Nanobody substitutions against the lactose phosphotransferase system repressor

Target, the lactose phosphotransferase system repressor from Bacillota (possibly a single domain): MIPYERQKKIIRILADKDLVKIDELQTQLPNISISTLRRDLKSLEANGKIEYLVGGAIKASMTTSELPMSQKTMLHDEQKKLIAVRAANEVTDYESIYIDSGSTSALLINCLLDRDITIYTTNTAVLNIAGDINATIIVLGGRYNSRISSLSGTLTENNLSGLYFDRAFLGVNGIDDERGVTTPDIAEATKKRLIKSNAKQTYLLCDSSKFHKISAVRAFDLNDVVLISDKNDTAISKLVPILLPDIKRRDS

Starting nanobody, numbered sequentially along the chain: QVQLVETGGGLVQAGGSLRLSCVASGGTSSIGSMGWFRQAPGKERDFVAGIFRSNGNTYYQDSVKGRFTISRDNAKNTVYLQMNSLKPEDTAVYYCKANIRPSSPGSLGYDVWGRGTLVTVSS

This is the structural model for those sequences.
């Protein structure tokens, strides 16, 4: 395994966990020596990709930059699928809904293609959908951000100001009981705020890796929202309801 | 300005039931969601149950699921909390909350709180 592939695997492992000790990391990389692993970690630290902590624990560096959409799609795939399915159960036919940018949101759109609904979205991943679609999909234009497959900015905001939604499903980059919903980008924060103000009911699509993470810009406080996640959280559940995937799924 | 008044608190033995009411007055047409929170002595205020006005959807904290039922009478601008199978751990001041939707797009809404009603569950 070449150093690039090995270091990419290290980053992937760290993205799944809050803190990892070198011993634990090595058990997931059994074909490399401890000295090779330490050299890789030094290289990653020098490039700002990881932090060493007291006690020999390692975590991925918290940055204001968002991971590319392709890497975000690979992270927590099972959790994202469960969240998307749970969110789809909240939708009633003949509604107008907003679905945000982001990888979990893209999975939700795919769950709803055969429903009798109108979907407004800024998620450009929808443009790759082919075949018969029963739902009406309206893509709101704007400035394209290719790194996160999203449309935003003043043109998007002008169009949103005249639209009202029965439900809105918003992605999050970080969620915290004190700082609320945060995102790395001002235009995304503004977009989320507008959508929340125009929706009768707002849901947050938030896998547990986003709990207690902070990004550069606060979009809004944790109020008047329903969180959909793969895990409960004690502090957040004191403020807003958390919907978890169904254990006893309706099976037909 | 929206105002919330809770009633129905009191002393009850474990296993008993109480029904709380929260009457909203003022500019109630702007209410998006309503809910119940509780604060036990020395603890933070915790979410209990919520209801969205437009669709009637209800949500519950896990510890009360199956025992508590939130409901709404939109004509009376009243939200109820039926509390069954009460436990000493349910002892708290129960607060009603309403979220007030913004009048302008892109503005933030705000929360209004009631004064609370005490529920005491004796063993």
């Amino acid at each position: 395994m070449i150093p690039y592939e090995r270091q990419k695997k290290i980053i992937r492992i760290l993205a799944d966990k809050d803190l990892v000790k070198i011993d634990e990391l090595q058990t997931q990389l059994p074909n490399i020596s401890i000295s090779t692993l330490r050299r890789d970690l030094k290289s990653l630290e020098a490039n700002g990709k990881i932090e060493y902590l007291v006690g020999g624990a390692i975590k991925a560096s918290m940055t204001t930059s968002e991971l590319p959409m392709s890497q975000k799609t690979m992270l927590h795939d099972e959790q994202k699928k469960l969240i998307a399915v749970r969110a789809a159960n909240e939708v009633t036919d003949y509604e107008s809904i907003y679905i945000d940018s982001g990888s979990t949101s893209a999975l939700l759109i795919n769950c709803l293609l055969d429903r009798d609904i109108t979907i407004y979205t800024t998620n450009t991943a929808v443009l790759n959908i082919a075949g018969d679609i029963n739902a009406t999909i309206i893509v709101l234009g704007g400035r394209y951000n290719s790194r996160i497959s999203s449309l935003s900015g003043t043109l998007t905001e002008n169009n949103l100001s005249g639209l009202y939604f029965d439900r809105a499903f918003l992605g999050v980059n970080g969620i915290d009981d004190e700082r609320g919903v945060t995102t790395p980008d001002i235009a995304e924060a503004t977009k989320k705020r507008l959508i929340k103000s125009n929706a009768k009911q707002t849901y947050l699509l938030c896998d547990s890796s986003k709990f207690h993470k902070i990004s550069a810009v606060r979009a809004f406080d944790l109020n008047d929202v329903v969180l959909i996640s793969d895990k409960n959280d004690t502090a957040i559940s004191k403020l807003v309801p958390i919907l978890l995937p169904d254990i006893k799924r309706r099976d037909s | 300005q929206v105002q919330l008044v809770e009633t129905g608190g009191g002393l009850v033995q474990a296993g008993g039931s109480l029904r709380l009411s929260c009457v909203a007055s003022g500019g109630t047409s702007s209410i998006g969601s309503m809910g119940w929170f509780r604060q036990a002595p020395g603890k933070e205020r915790d979410f209990v149950a919520g209801i969205f006005r437009s669709n009637g959807n209800t949500y519950y904290q896990d510890s009360v699921k199956g025992r508590f039922t939130i409901s709404r009478d939109n004509a009376k601008n009243t939200v109820y909390l039926q509390m069954n199978s009460l436990k000493p751990e349910d002892t708290a001041v129960y607060y009603c909350k309403a979220n007030i939707r913004p009048s302008s797009p892109g503005s933030l809404g705000y929360d209004v709180w009631g004064r609370g009603t005490l529920v005491t569950v004796s063993s």

All structures and binding effects described here are computed predictions, not measurements.

Design 1. The substitutions are Y to S at position 59 (CDR2) and G to S at position 106 (CDR3). Predicted direction of binding: sharply downward. In the parent sequence, Y59 hydrogen-bonds to target E90, Q201 and Y203 and rests against V226, P241 and L243, while the G106 backbone bonds to target S197. Serine lacks tyrosine's reach and ring, a plausible cost, but the variant has no reliable placement and either change could be responsible.

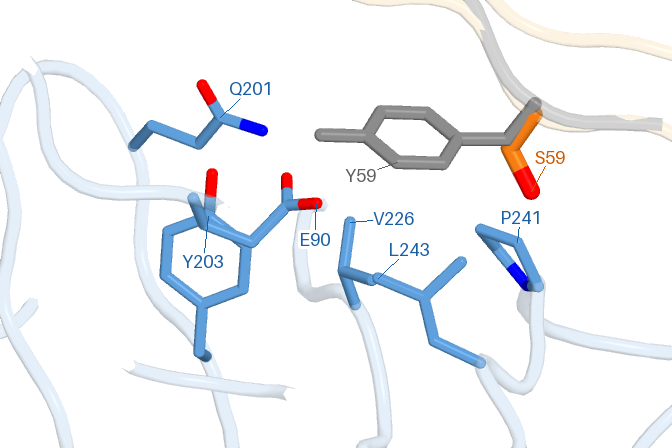
Y59S overlaid on the parent pose near target E90, Q201 and Y203, with the old side chain gray, the new one orange and target residues blue. Dashes in these pictures mark polar contacts in a single prediction; only those that persist from model to model count as bonds in the text.

Design 2. The variant with N to E at position 55 (CDR2) and P to G at position 105 (CDR3) looks like a much worse binder than the parent sequence in prediction. N55 hydrogen-bonds to target Q201, and P105 grazes target L194, S197 and N198. Glutamate cannot donate a hydrogen bond as asparagine can, and glycine may loosen the loop. With no dependable pose, both explanations remain guesses.

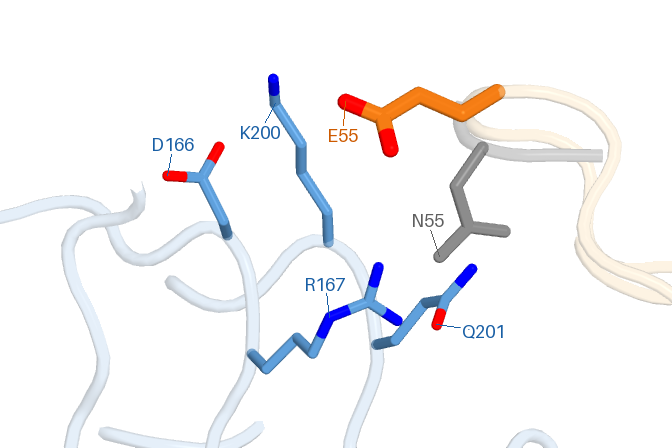
N55E with target D166, R167, K200 and Q201.

Design 3. If you change S to R at position 54 and N to Y at position 57, both in CDR2, predicted binding falls steeply. S54 lies against target K200, and N57 brushes target R167, Q201 and Y203. Both replacements are bulkier, but the variant's placement is too uncertain to show whether either crowds the site.

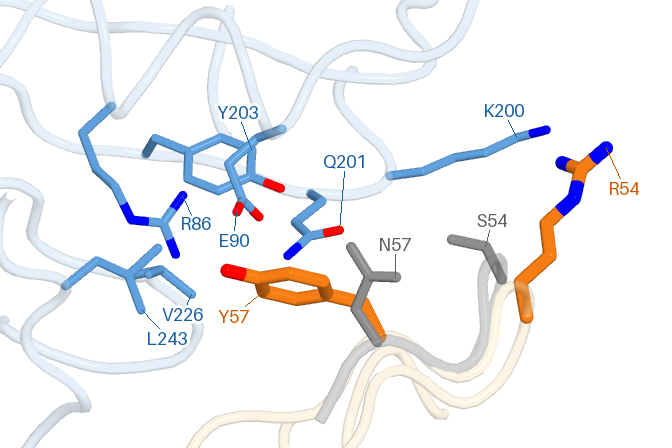
S54R and N57Y overlaid on the parent pose near target K200, Q201 and Y203.

Design 4. This design has Y to F at position 59 and L to V at position 108 (CDR3). Expected effect on binding: strongly downward. Phenylalanine keeps the ring but lacks the hydroxyl that suits target E90, Q201 and Y203. Valine may fall short of target R193 and F220, where L108 sits. No convincing complex emerges to separate these possibilities.

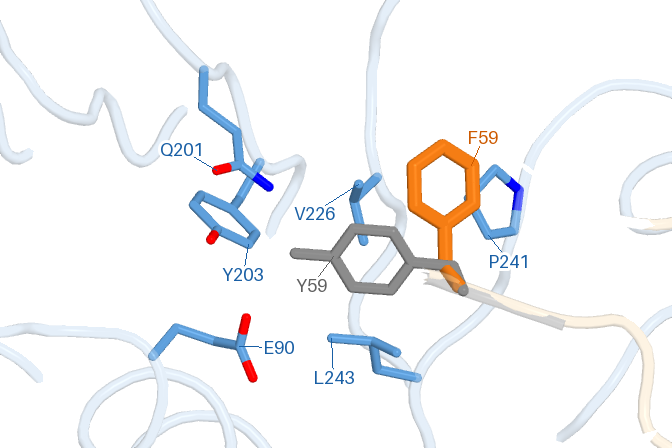
Y59F overlaid on the parent pose near target E90, Q201 and Y203.

Design 5. With S to K at position 54 and P to S at position 105, the nanobody is modelled as a far poorer binder than the parent sequence. Lysine brings positive charge near target K200, and serine removes proline's backbone restraint beside target S197. The variant cannot be placed reliably, so the cause stays open.

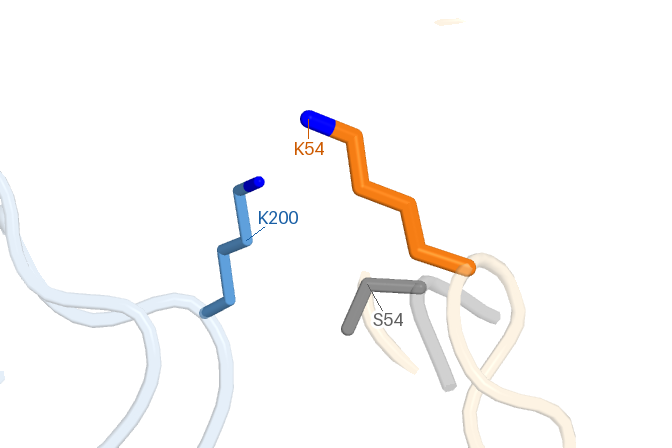
S54K overlaid on the parent pose beside target K200.

Design 6. Change N to S at position 99 and S to G at position 107, both in CDR3, and predicted binding rises greatly. S99 lies against target D224 just as N99 does, while G107 gives up a faint touch on target S197. These contacts do not explain the gain, though smaller residues may let the loop settle more comfortably. Both substitutions enter the parent sequence.

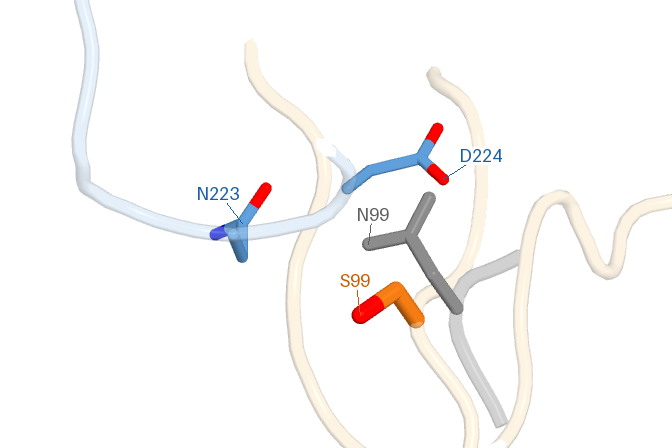
N99S with target N223 and D224.

Design 7. The substitutions are G to E at position 32 (CDR1) and F to M at position 52 (CDR2). Computed direction of binding: steeply downward. G32 skims target D224, so glutamate could bring like charges together. F52 covers target Q201, D224, V225 and V226 with a flat ring that flexible methionine may imitate poorly. The variant has no trustworthy pose to test either idea.

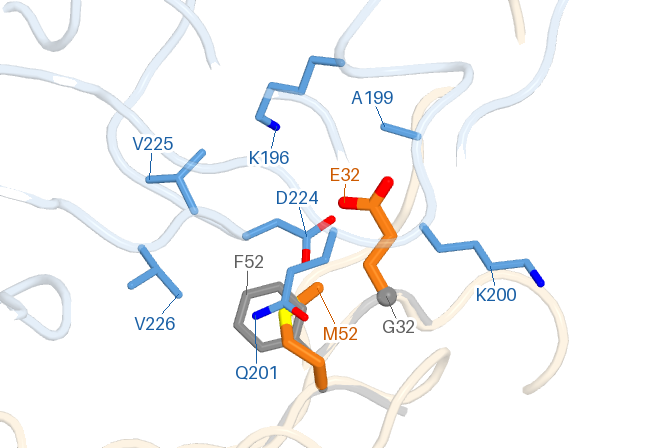
F52M and G32E overlaid on the parent pose near target Q201, D224 and V226.

Design 8. The variant with F to N at position 52 and Y to V at position 59 is predicted to bind far less well than the parent sequence. It removes both rings that meet target V226, along with Y59's hydrogen bonds to target E90 and Q201. Smaller side chains probably leave this strand surface poorly covered, although the binding geometry is unresolved.

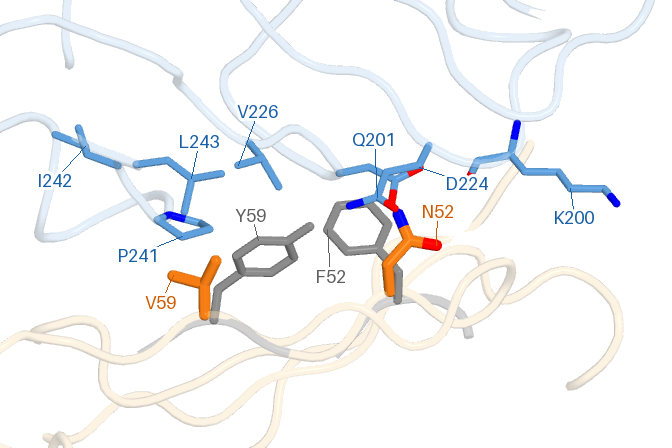
Y59V and F52N overlaid on the parent pose near target Q201, V226 and P241.

Design 9. If you return S to N at position 99 and change P to G at position 105, expected binding drops heavily. Position 99 loses its steady contact with target D224, and position 105 its light touch on target L194 and S197. The nanobody shifts, breaking the hydrogen bonds from framework F47 to target K238 and from framework Q61 to target S237. This fits a preference for serine at 99, but the lost proline could matter as much.

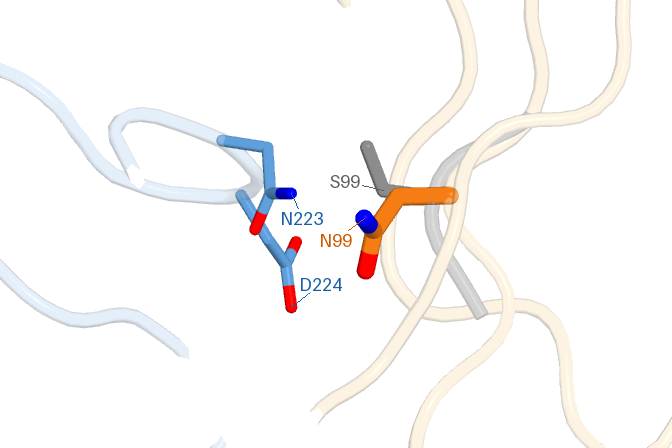
S99N with target N223 and D224.

Design 10. The only substitution is Y to R at position 59. Predicted direction of binding: sharply downward. The parent tyrosine bonds to target E90 and Q201 while lying on V226, P241 and L243, and the arginine variant finds no dependable pose. Here the loss belongs to position 59 alone. Arginine could in principle pair with target E90, but it seems a poor match for the nonpolar surface alongside.

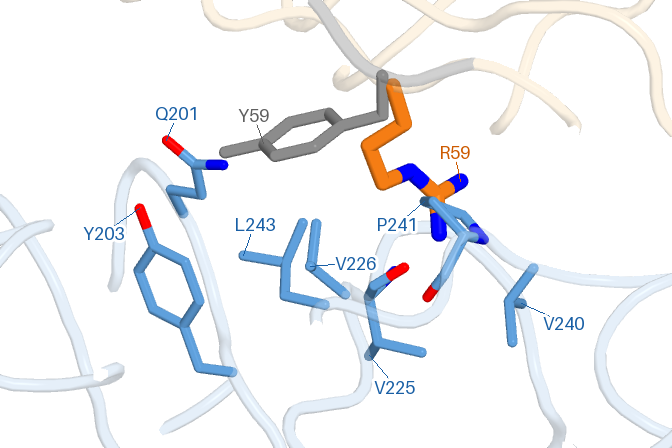
Y59R overlaid on the parent pose near target Q201, Y203 and V226.

Design 11. The variant with S to R at position 54 and L to Y at position 108 looks like a better binder than the parent sequence in prediction. R54 keeps the contact with target K200. Y108 retains leucine's packing against target R193 and F220 and adds a hydrogen bond to R193, a plausible benefit of a ring with a polar tip. The framework also rearranges: R45 and D46 gain hydrogen bonds to target K238 and S237, while E44 loses its salt bridge and F47 its backbone bond to K238. Neither substitution can claim the gain alone, but R54 is evidently tolerated here, despite design 3. Both carry forward.

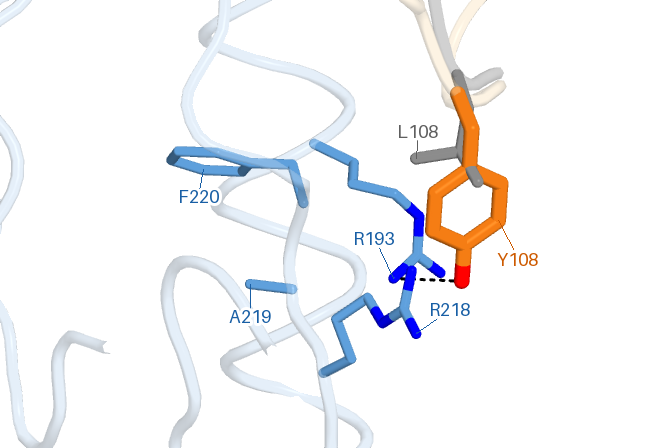
L108Y with target R193, R218, A219 and F220.

Design 12. Change R to F at position 53 (CDR2), and predicted binding goes up. Neither side chain holds a steady contact with the target, so the effect is presumably indirect, perhaps through loop shape. Elsewhere, Y108 gains contact with target R218 and binder D111 hydrogen-bonds to target N223, while S99 loses its contact with N223. F53 joins the parent sequence.

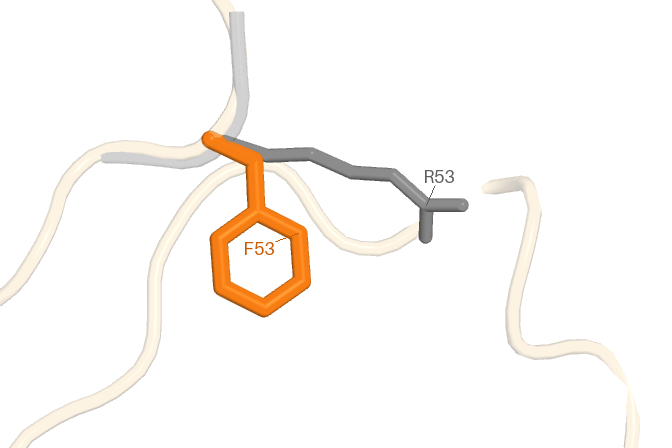
R53F, with no target residue close enough to be drawn.

Design 13. The substitutions are S to T at position 33 (CDR1) and Y to V at position 108. Modelled effect on binding: strongly downward. T33 still touches target D224 but loses serine's hydrogen bond. V108 gives up tyrosine's contacts with target R193, R218 and F220 and merely grazes D221. Binder I100, Y110 and D111 all lose their hydrogen bonds to target N223, suggesting a wider disturbance of CDR3.

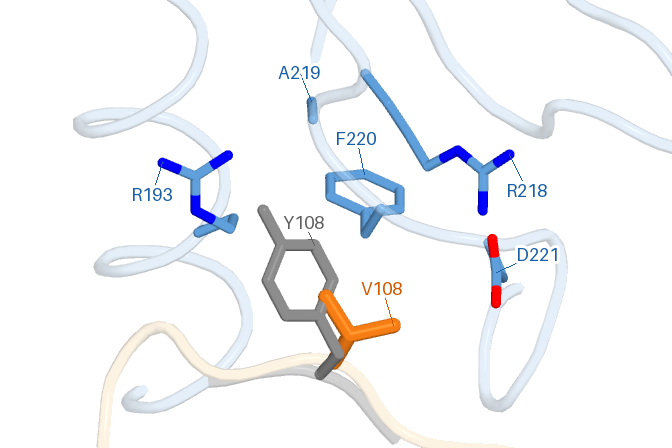
Y108V with target R193, R218, F220 and D221.

Design 14. With S to T at position 33 and G to S at position 107, the design is predicted to be a much weaker binder than the parent sequence. T33 again loses the hydrogen bond to target D224, and S107 lacks glycine's light contact with target R193 and S197. R54 gains a bond to the target S197 backbone, but R45 loses its bond to target K238, and I100 and Y110 lose theirs to target N223. Threonine's extra methyl may misorient its hydroxyl, though this substitution is never tested alone.

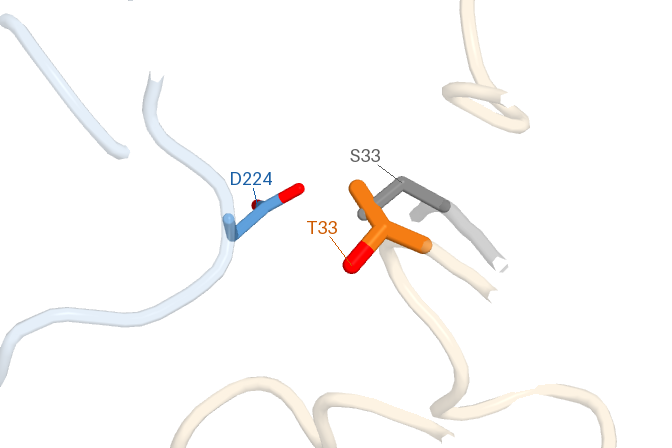
S33T beside target D224.

Design 15. If you change Y to V at position 59 and Y to L at position 108, computed binding goes down. V59 touches only target P241, giving up the bonds to E90, Q201 and Y203. L108 keeps target F220 but loses R193 and R218. Binder N57 gains contact with target Q201, while I100 loses its bond to target N223. The complex persists without either tyrosine, but the aliphatic replacements appear to offer less.

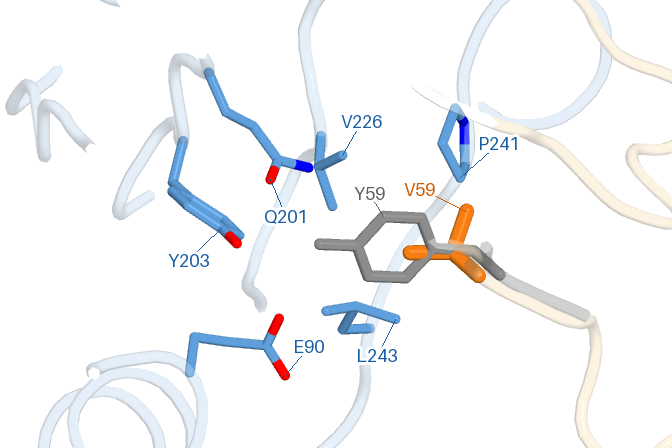
Y59V with target E90, Q201, Y203, V226, P241 and L243.

The best design overall is design 12, which carries R to F at 53, S to R at 54, N to S at 99, S to G at 107 and L to Y at 108. It has a confidently modelled interface and is predicted to bind far better than the starting nanobody.

Final sequence: QVQLVETGGGLVQAGGSLRLSCVASGGTSSIGSMGWFRQAPGKERDFVAGIFFRNGNTYYQDSVKGRFTISRDNAKNTVYLQMNSLKPEDTAVYYCKASIRPSSPGGYGYDVWGRGTLVTVSS

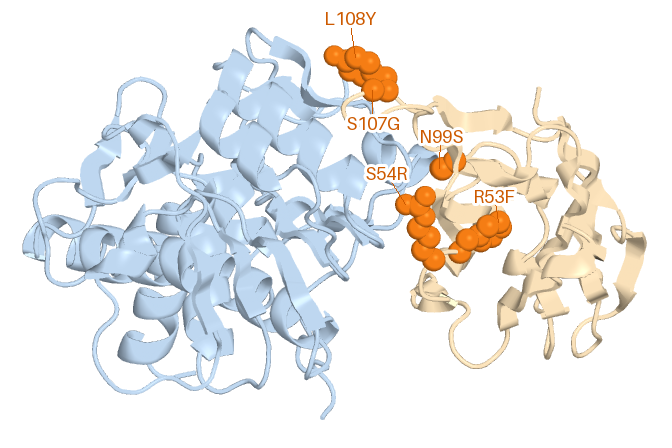
The final complex, with the target pale blue, the binder pale orange and side chains that differ from the start as orange spheres.

The predictions favor aromatic side chains where this target mixes polar and nonpolar surface. Binder Y59 bonds to target E90, Q201 and Y203 while covering V226 and L243, F52 covers the neighboring Q201 and D224 to V226, and Y108 engages target R193, R218 and F220. Around the target's N223 and D224 loop, they favor small serines at binder positions 33 and 99, supported by bonds from I100, R101, Y110 and D111. They also favor retaining N55 against target Q201, P105, G106 and G107 in CDR3, and the framework contacts with target S237 to L239. The indirect gain from F53 is worth keeping. Replacing Y59, shrinking positions 52 or 108, adding an acid at 32 and putting threonine at 33 all appear disfavored, although only arginine at 59 is shown to lower predicted binding on its own.